Engineer: The binder covers a face of strands and neighbouring helices on PhnG, a protein of the phosphonate C-P lyase system from Phyllobacteriaceae.

The target is: MDTAENQIAEDRRTRMALLSQASPKVFAKQWQQLGIDPEFEILRGPETGLVSLKGRIGGGGAPFPFGDATATRVSVRLVDNRVGHAMMLGRDTNRVTIAAVIDALCQNADDRKKIDSELLAPLEASILERDATRSAQTAATRVDFFTMVRGED

The starting minibinder, 88 residues long, is: SKPEVYFVNLKFEKAPKYEDADELVSELEKTLGYDIFVFPFMGFGPKVKELTLVVNSEEDKEKKLEEIEKIVEKFSKKNKIKVTIKIE

Predicted complex (target, then binder):
Amino acid sequence: MDTAENQIAEDRRTRMALLSQASPKVFAKQWQQLGIDPEFEILRGPETGLVSLKGRIGGGGAPFPFGDATATRVSVRLVDNRVGHAMMLGRDTNRVTIAAVIDALCQNADDRKKIDSELLAPLEASILERDATRSAQTAATRVDFFTMVRGED
Amino acid sequence: SKPEVYFVNLKFEKAPKYEDADELVSELEKTLGYDIFVFPFMGFGPKVKELTLVVNSEEDKEKKLEEIEKIVEKFSKKNKIKVTIKIE
Repeated sequence: MDTAENQIAEDRRTRMALLSQASPKVFAKQWQQLGIDPEFEILRGPETGLVSLKGRIGGGGAPFPFGDATATRVSVRLVDNRVGHAMMLGRDTNRVTIAAVIDALCQNADDRKKIDSELLAPLEASILERDATRSAQTAATRVDFFTMVRGED
Repeated sequence: SKPEVYFVNLKFEKAPKYEDADELVSELEKTLGYDIFVFPFMGFGPKVKELTLVVNSEEDKEKKLEEIEKIVEKFSKKNKIKVTIKIE
């Protein structure tokens, strides 16, 4: 019971991180290719506001103040009453809304399996390819909002 | 208020250590699962002594809030930090 709930929480965090890190263009393409158009309503948001960032030099150590950034959050409800939430840096209300819909969809095991294989796996591959290219160019300035907040060991 | 969700703000009287707050969040997520979503936080300091979460309260609203209060009270006693809970 506790082990299964821990895995659900870990998977949810991993999913949010992947959705946040994927380029908007790749995210939109993969979402469209998934071919679903679930009906939903907005419960709250999209709301854009400032959040304080802290970063880590070299990907480790204690966080330090970095500055403020814009973040957008949204809550949605599917027609079957599943409720999803998302927050991402930036002002991309459409992407954050879709991320919240994905959060809600993944509460059903069949929907989650389809999303994992047909959306998240391609997104993860895209992120890994991009990061390998970018790490030589931008490593000193990278900010990973979800990874830094959660304290990766 | 239209939605079947509530924002819950946890205001810390003094800034907790990052690791202690992360433990609090992990316990909330473990206990409540998809009934909550804890907004990401970067750390705490003079300006940042709050945590915000959303609670899906369509069913068992009072029970979910009671569980949040129990977990927060346990954290408060363990870390000796008073926490004010505000529901919006």

What is that surface like?

Analyst: It mixes charged target residues, including R12, R13, R44 and R73, with places to pack, such as M16, L43, H85 and M87. All structures and outcomes here are computed, and none is measured in an experiment.

Engineer: What do the binder mutations Y18F, F37K and T52N do?

Analyst: They are expected to hurt, and the variant has no reliable pose. Y18 and T52 only graze the target, but F37, on the second strand, lies against target R12, M16 and H85. Lysine may be unwelcome beside that arginine.

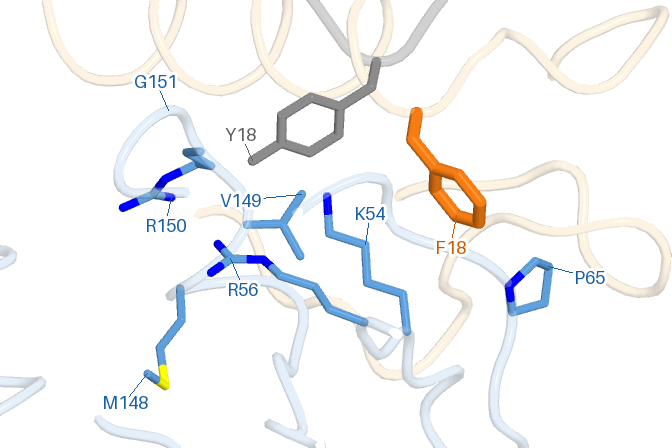
Y18F is shown near target R56 and V149, with the old side chain gray, the new one orange and target residues blue. In every panel, a dashed line is a polar contact in that particular model; the description keeps to bonds found in a majority of the models.

Engineer: And E29T, Y34K and E58L?

Analyst: The predicted effect is strongly negative, with no dependable placement. E29, on the first helix, forms a salt bridge with target R13, which threonine cannot keep. The loop residue Y34 rests on target I8, R12 and Q107 and hydrogen-bonds to R15, so lysine probably meets repulsion. E58 has no lasting contact.

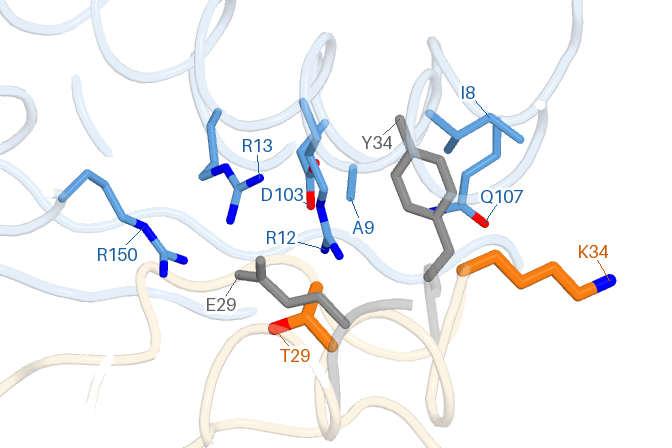
Y34K and E29T are overlaid on the earlier pose, near target I8, R12 and R13.

Engineer: What about P3W, G43D and E58L?

Analyst: This variant is expected to be a much weaker binder, and its pose is uncertain. All three sit in loops: P3 brushes target R44, G43 brushes target K54, and E58 makes no consistent contact. Such light contacts don't explain the result.

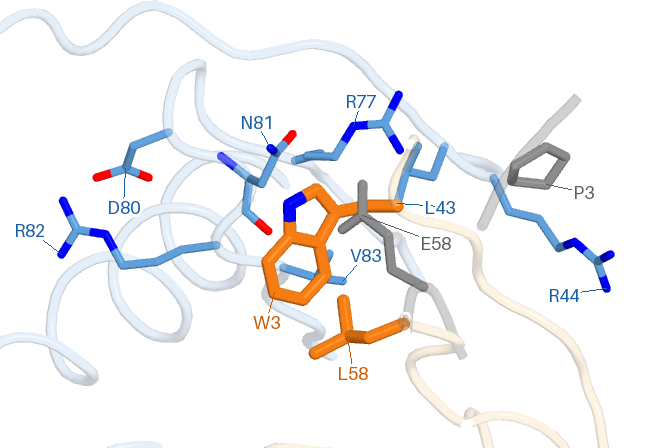
P3W and E58L are overlaid on the earlier pose, near target R44, R77 and V83.

Engineer: How do Y34R, P40V and M42F fare?

Analyst: They are predicted to destabilize the complex severely, leaving no trustworthy pose. Position 34 again brings positive charge toward target R12 and R15. Replacing P40, which lies on target M87, may loosen its loop, while M42 only skims target S52. The starting design remains the best so far.

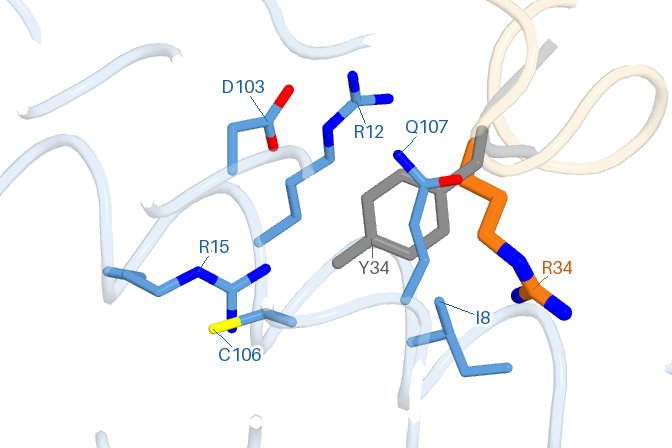
Y34R is overlaid on the earlier pose, near target I8, R12 and R15.

Engineer: What happens with F7Y, F39Y and T52N?

Analyst: They are predicted to stabilize the complex greatly, making this the best design so far. On the first strand, Y7 keeps the packing against target R44 and R73 and adds a hydrogen bond to target E47. Y39 stays on target R73 and M87, while N52 has no steady partner. The binder shifts, bringing P3 onto target R77 and giving V5 packing and a backbone hydrogen bond with target R44. The Y7 hydroxyl is a plausible contributor, but all three mutations go forward together.

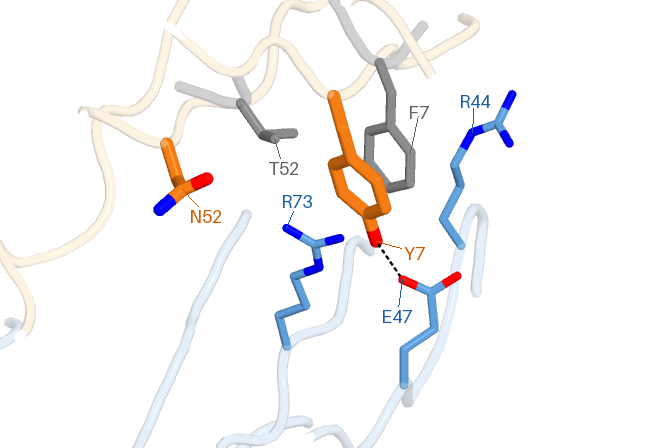
F7Y and T52N are shown with target R44, E47 and R73.

Engineer: From there, what about S1G, F37K and Y39W?

Analyst: These are expected to hurt badly. K37 keeps target H85 but loses M16 and puts its positive charge near R12, a likely penalty. W39 has the same partners as tyrosine, and position 1 has none either way. As the pose moves, binder E29 leaves target A9.

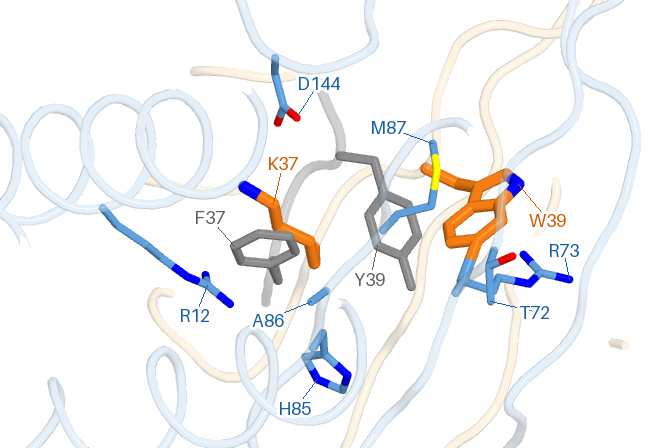
F37K and Y39W are shown with target R12, R73, H85 and M87.

Engineer: And G43K, F44Q and K47F, all in one loop?

Analyst: The predicted effect is positive, so these carry forward into the best design so far. Local contacts don't explain it: Q44 gives up phenylalanine's packing on target L53, K54 and G55 and its backbone hydrogen bond with K54. K43 only grazes target K54, and F47 has no stable contact. The benefit may come from the shifted pose, where binder S1 forms a backbone hydrogen bond to target R77, K2 meets target L43 and P40 meets target F145, although M42 leaves target V51.

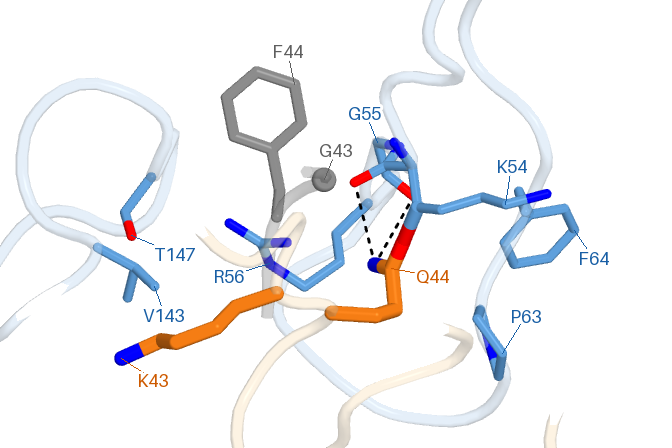
F44Q and G43K are shown near target K54, G55 and V143.

Engineer: What do F37K, Q44F and L65I do to that design?

Analyst: A much weaker binder is expected. K37 again loses target M16 and sits near the like charge of R12. The restored F44 finds no steady contact, and position 65, on the second helix, has none before or after. Binder Y34 also slips off target I8, and S1 loses its bond to target R77.

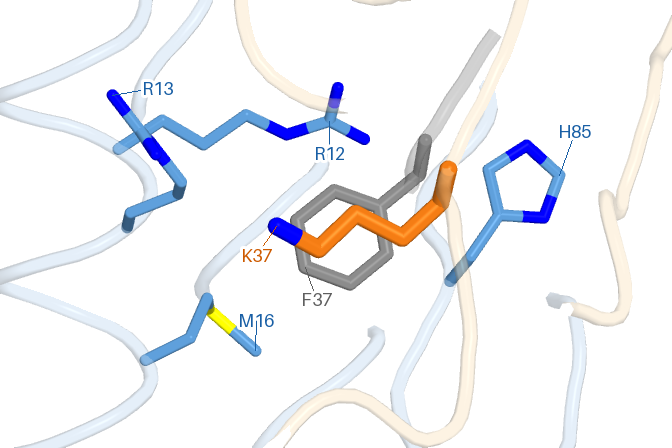
F37K is shown with target R12, R13, M16 and H85.

Engineer: How about K2R, E27L and E29L?

Analyst: The complex is predicted to be greatly destabilized. L29 lies against target R13 but cannot keep glutamate's salt bridge, and it loses target A9. R2 leaves target L43, and L27 just brushes target M1. Binder D22 pairs with R13 in the shifted pose, apparently without making up for the losses.

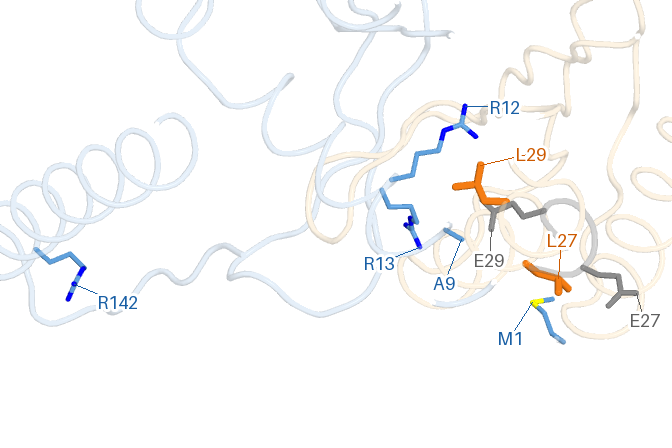
E29L and E27L are shown near target M1, A9 and R13.

Engineer: And F37I, Y39I and F41Y?

Analyst: They are expected to hurt considerably, and no pose is convincing. F37 and Y39 offer flat rings to the target patch around R12, H85, R73 and M87. Isoleucine is hydrophobic but shorter and branched, so it may cover this patch poorly. F41, which rests on target V143, changes too and could share the blame.

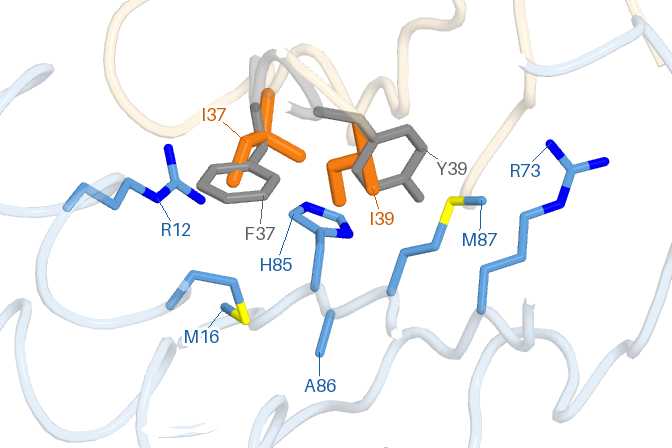
Y39I and F37I are shown with target R12, R73, H85 and M87.

Engineer: What comes of Y7E, D22G and F37H?

Analyst: The predicted effect is large and negative. E7 gains a salt bridge with target R44 but loses target E47 and R73. H37 keeps only target H85, suggesting that a smaller, polar ring is a poor substitute. G22 comes faintly into contact around target R150, and glycine may weaken the binder's first helix.

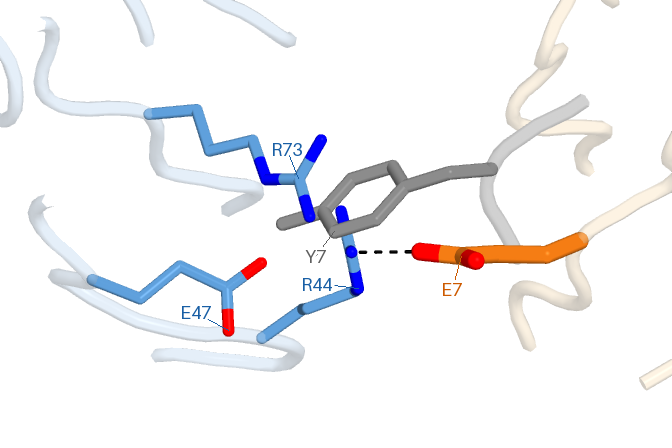
Y7E is shown with target R44, E47 and R73.

Engineer: What about I36R, F37L and Y39D?

Analyst: This variant is expected to bind far more weakly and cannot be placed reliably. I36 hydrogen-bonds to target R12 through its backbone, so arginine there could bring like charges together. Both neighbouring rings also disappear, and aspartate probably replaces little of the packing on target M87, even with R73 nearby.

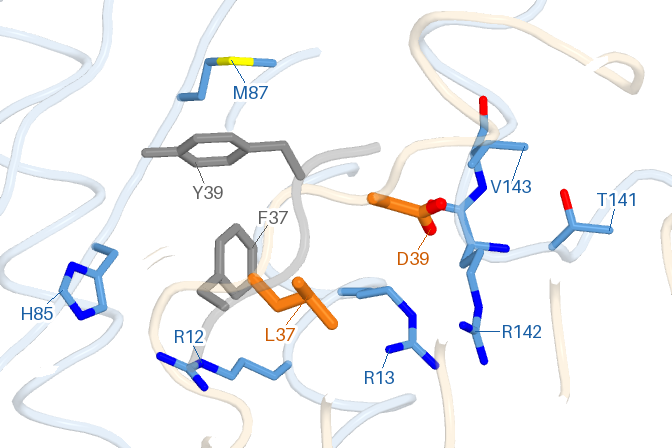
F37L and Y39D are overlaid on the earlier pose, near target R12, H85 and M87.

Engineer: And Y6L, M42S and Q44F?

Analyst: These are predicted to destabilize the complex. The loop residue M42 nestles against target L53 and F146, whereas the small, polar serine only skims F146, which may account for the loss. Position 6 grazes target R44 either way, and F44 has no steady partner. Binder K2 also comes away from target L43.

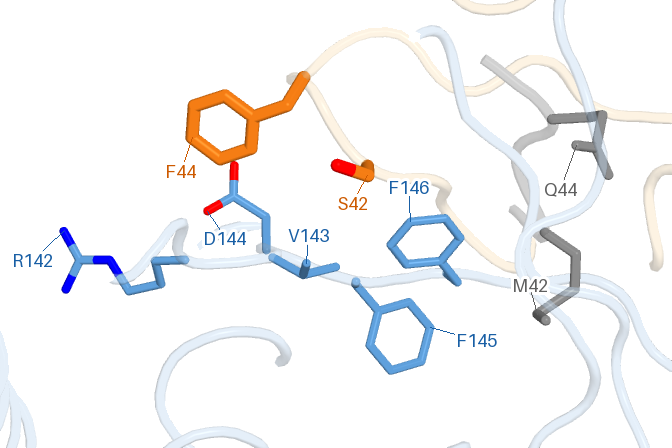
Q44F and M42S are shown near target F145 and F146, with the old binder overlaid on the new pose.

Engineer: How do Y7L, K43L and E88D fare?

Analyst: A strongly negative effect is predicted. L7 keeps target R44 but loses target R73 and the hydrogen bond to E47. Binder L43 loses lysine's faint contact with target K54. On the final strand, D88 trades a backbone hydrogen bond with target R44 for a salt bridge, so once more a new charge pair there fails to rescue a variant.

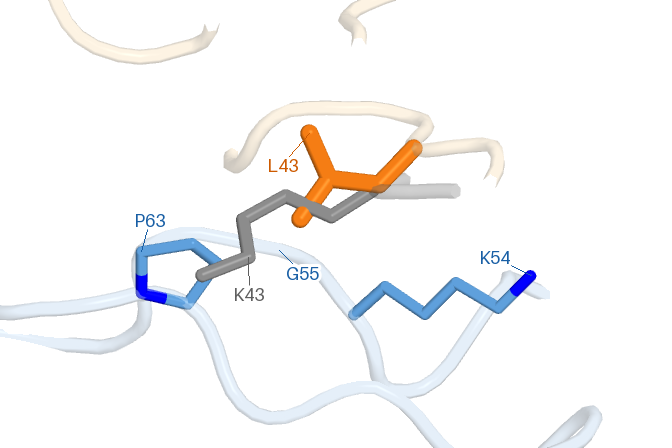
K43L is shown near target K54, G55 and P63, with the old binder overlaid on the new pose.

Engineer: What about V5Y, Y18S and V54Q?

Analyst: They are expected to hurt a great deal, with no credible pose. V5 fits among target L43, R44, S75 and H85, where tyrosine may be too bulky. V54, on the third strand, also rests on H85, and glutamine makes that spot polar. Y18 only brushes target T141 and V143.

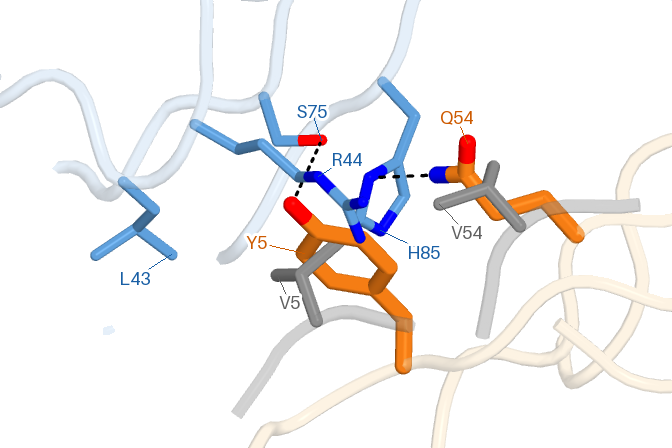
V5Y and V54Q are shown with target L43, R44, S75 and H85.

Engineer: And Y7F, M42S and Q44F?

Analyst: The expected result is a much weaker binder. F7 retains target R44 but loses E47 and R73, while S42 and F44 have no lasting contacts. The same two loop mutations cost less alongside Y6L, which suggests that the Y7 hydroxyl matters, though the comparison doesn't isolate it.

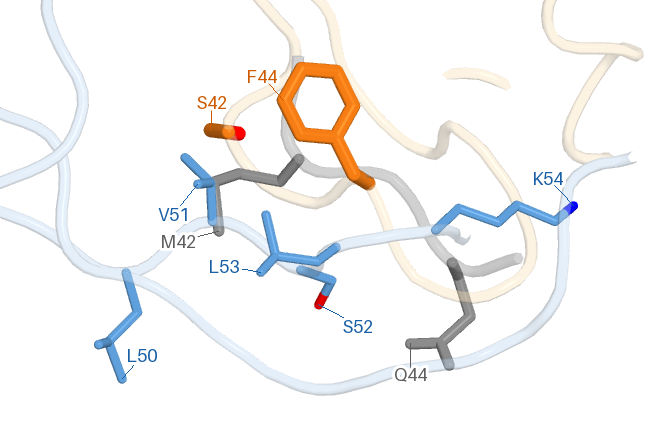
Q44F and M42S are shown near target S52, L53 and K54, with the old binder overlaid on the new pose.

Engineer: Which design is best overall?

Analyst: The one carrying F7Y, F39Y, T52N, G43K, F44Q and K47F. It is predicted to bind far more strongly than the start, with a confidently modelled interface.

Its sequence is: SKPEVYYVNLKFEKAPKYEDADELVSELEKTLGYDIFVYPFMKQGPFVKELNLVVNSEEDKEKKLEEIEKIVEKFSKKNKIKVTIKIE

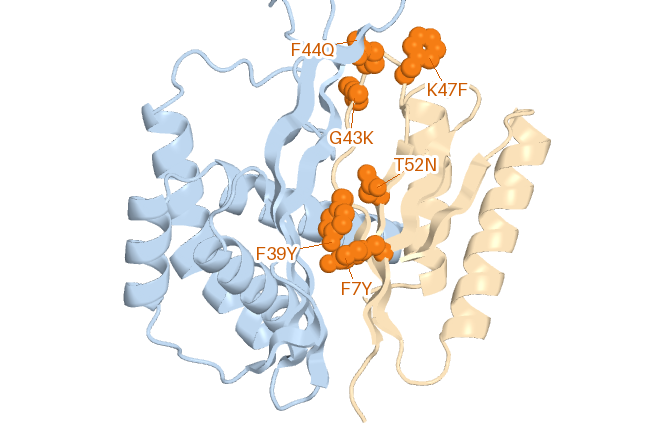
The whole final complex is shown with the target pale blue, the binder pale orange and side chains that differ from the start as orange spheres.

Engineer: So what does this target want from a binder?

Analyst: The predictions favor aromatic rings against its arginine-rich surface: binder Y7 on target R44 and R73 with its hydroxyl reaching E47, Y34 on target I8 and R12, F37 on target R12, M16 and H85, and Y39 on target R73 and M87. They favor compact valines at binder positions 5 and 54 beside target H85, an acidic E29 facing target R13, and hydrophobic P40, F41 and M42 against target V143, F145 and F146.

They disfavor positive charge at binder positions 34, 36 and 37, loss of the rings, bulk at 5 and serine at 42. A new salt bridge does not appear to make up for lost packing. Because the mutations always come in groups, each of these preferences remains an inference.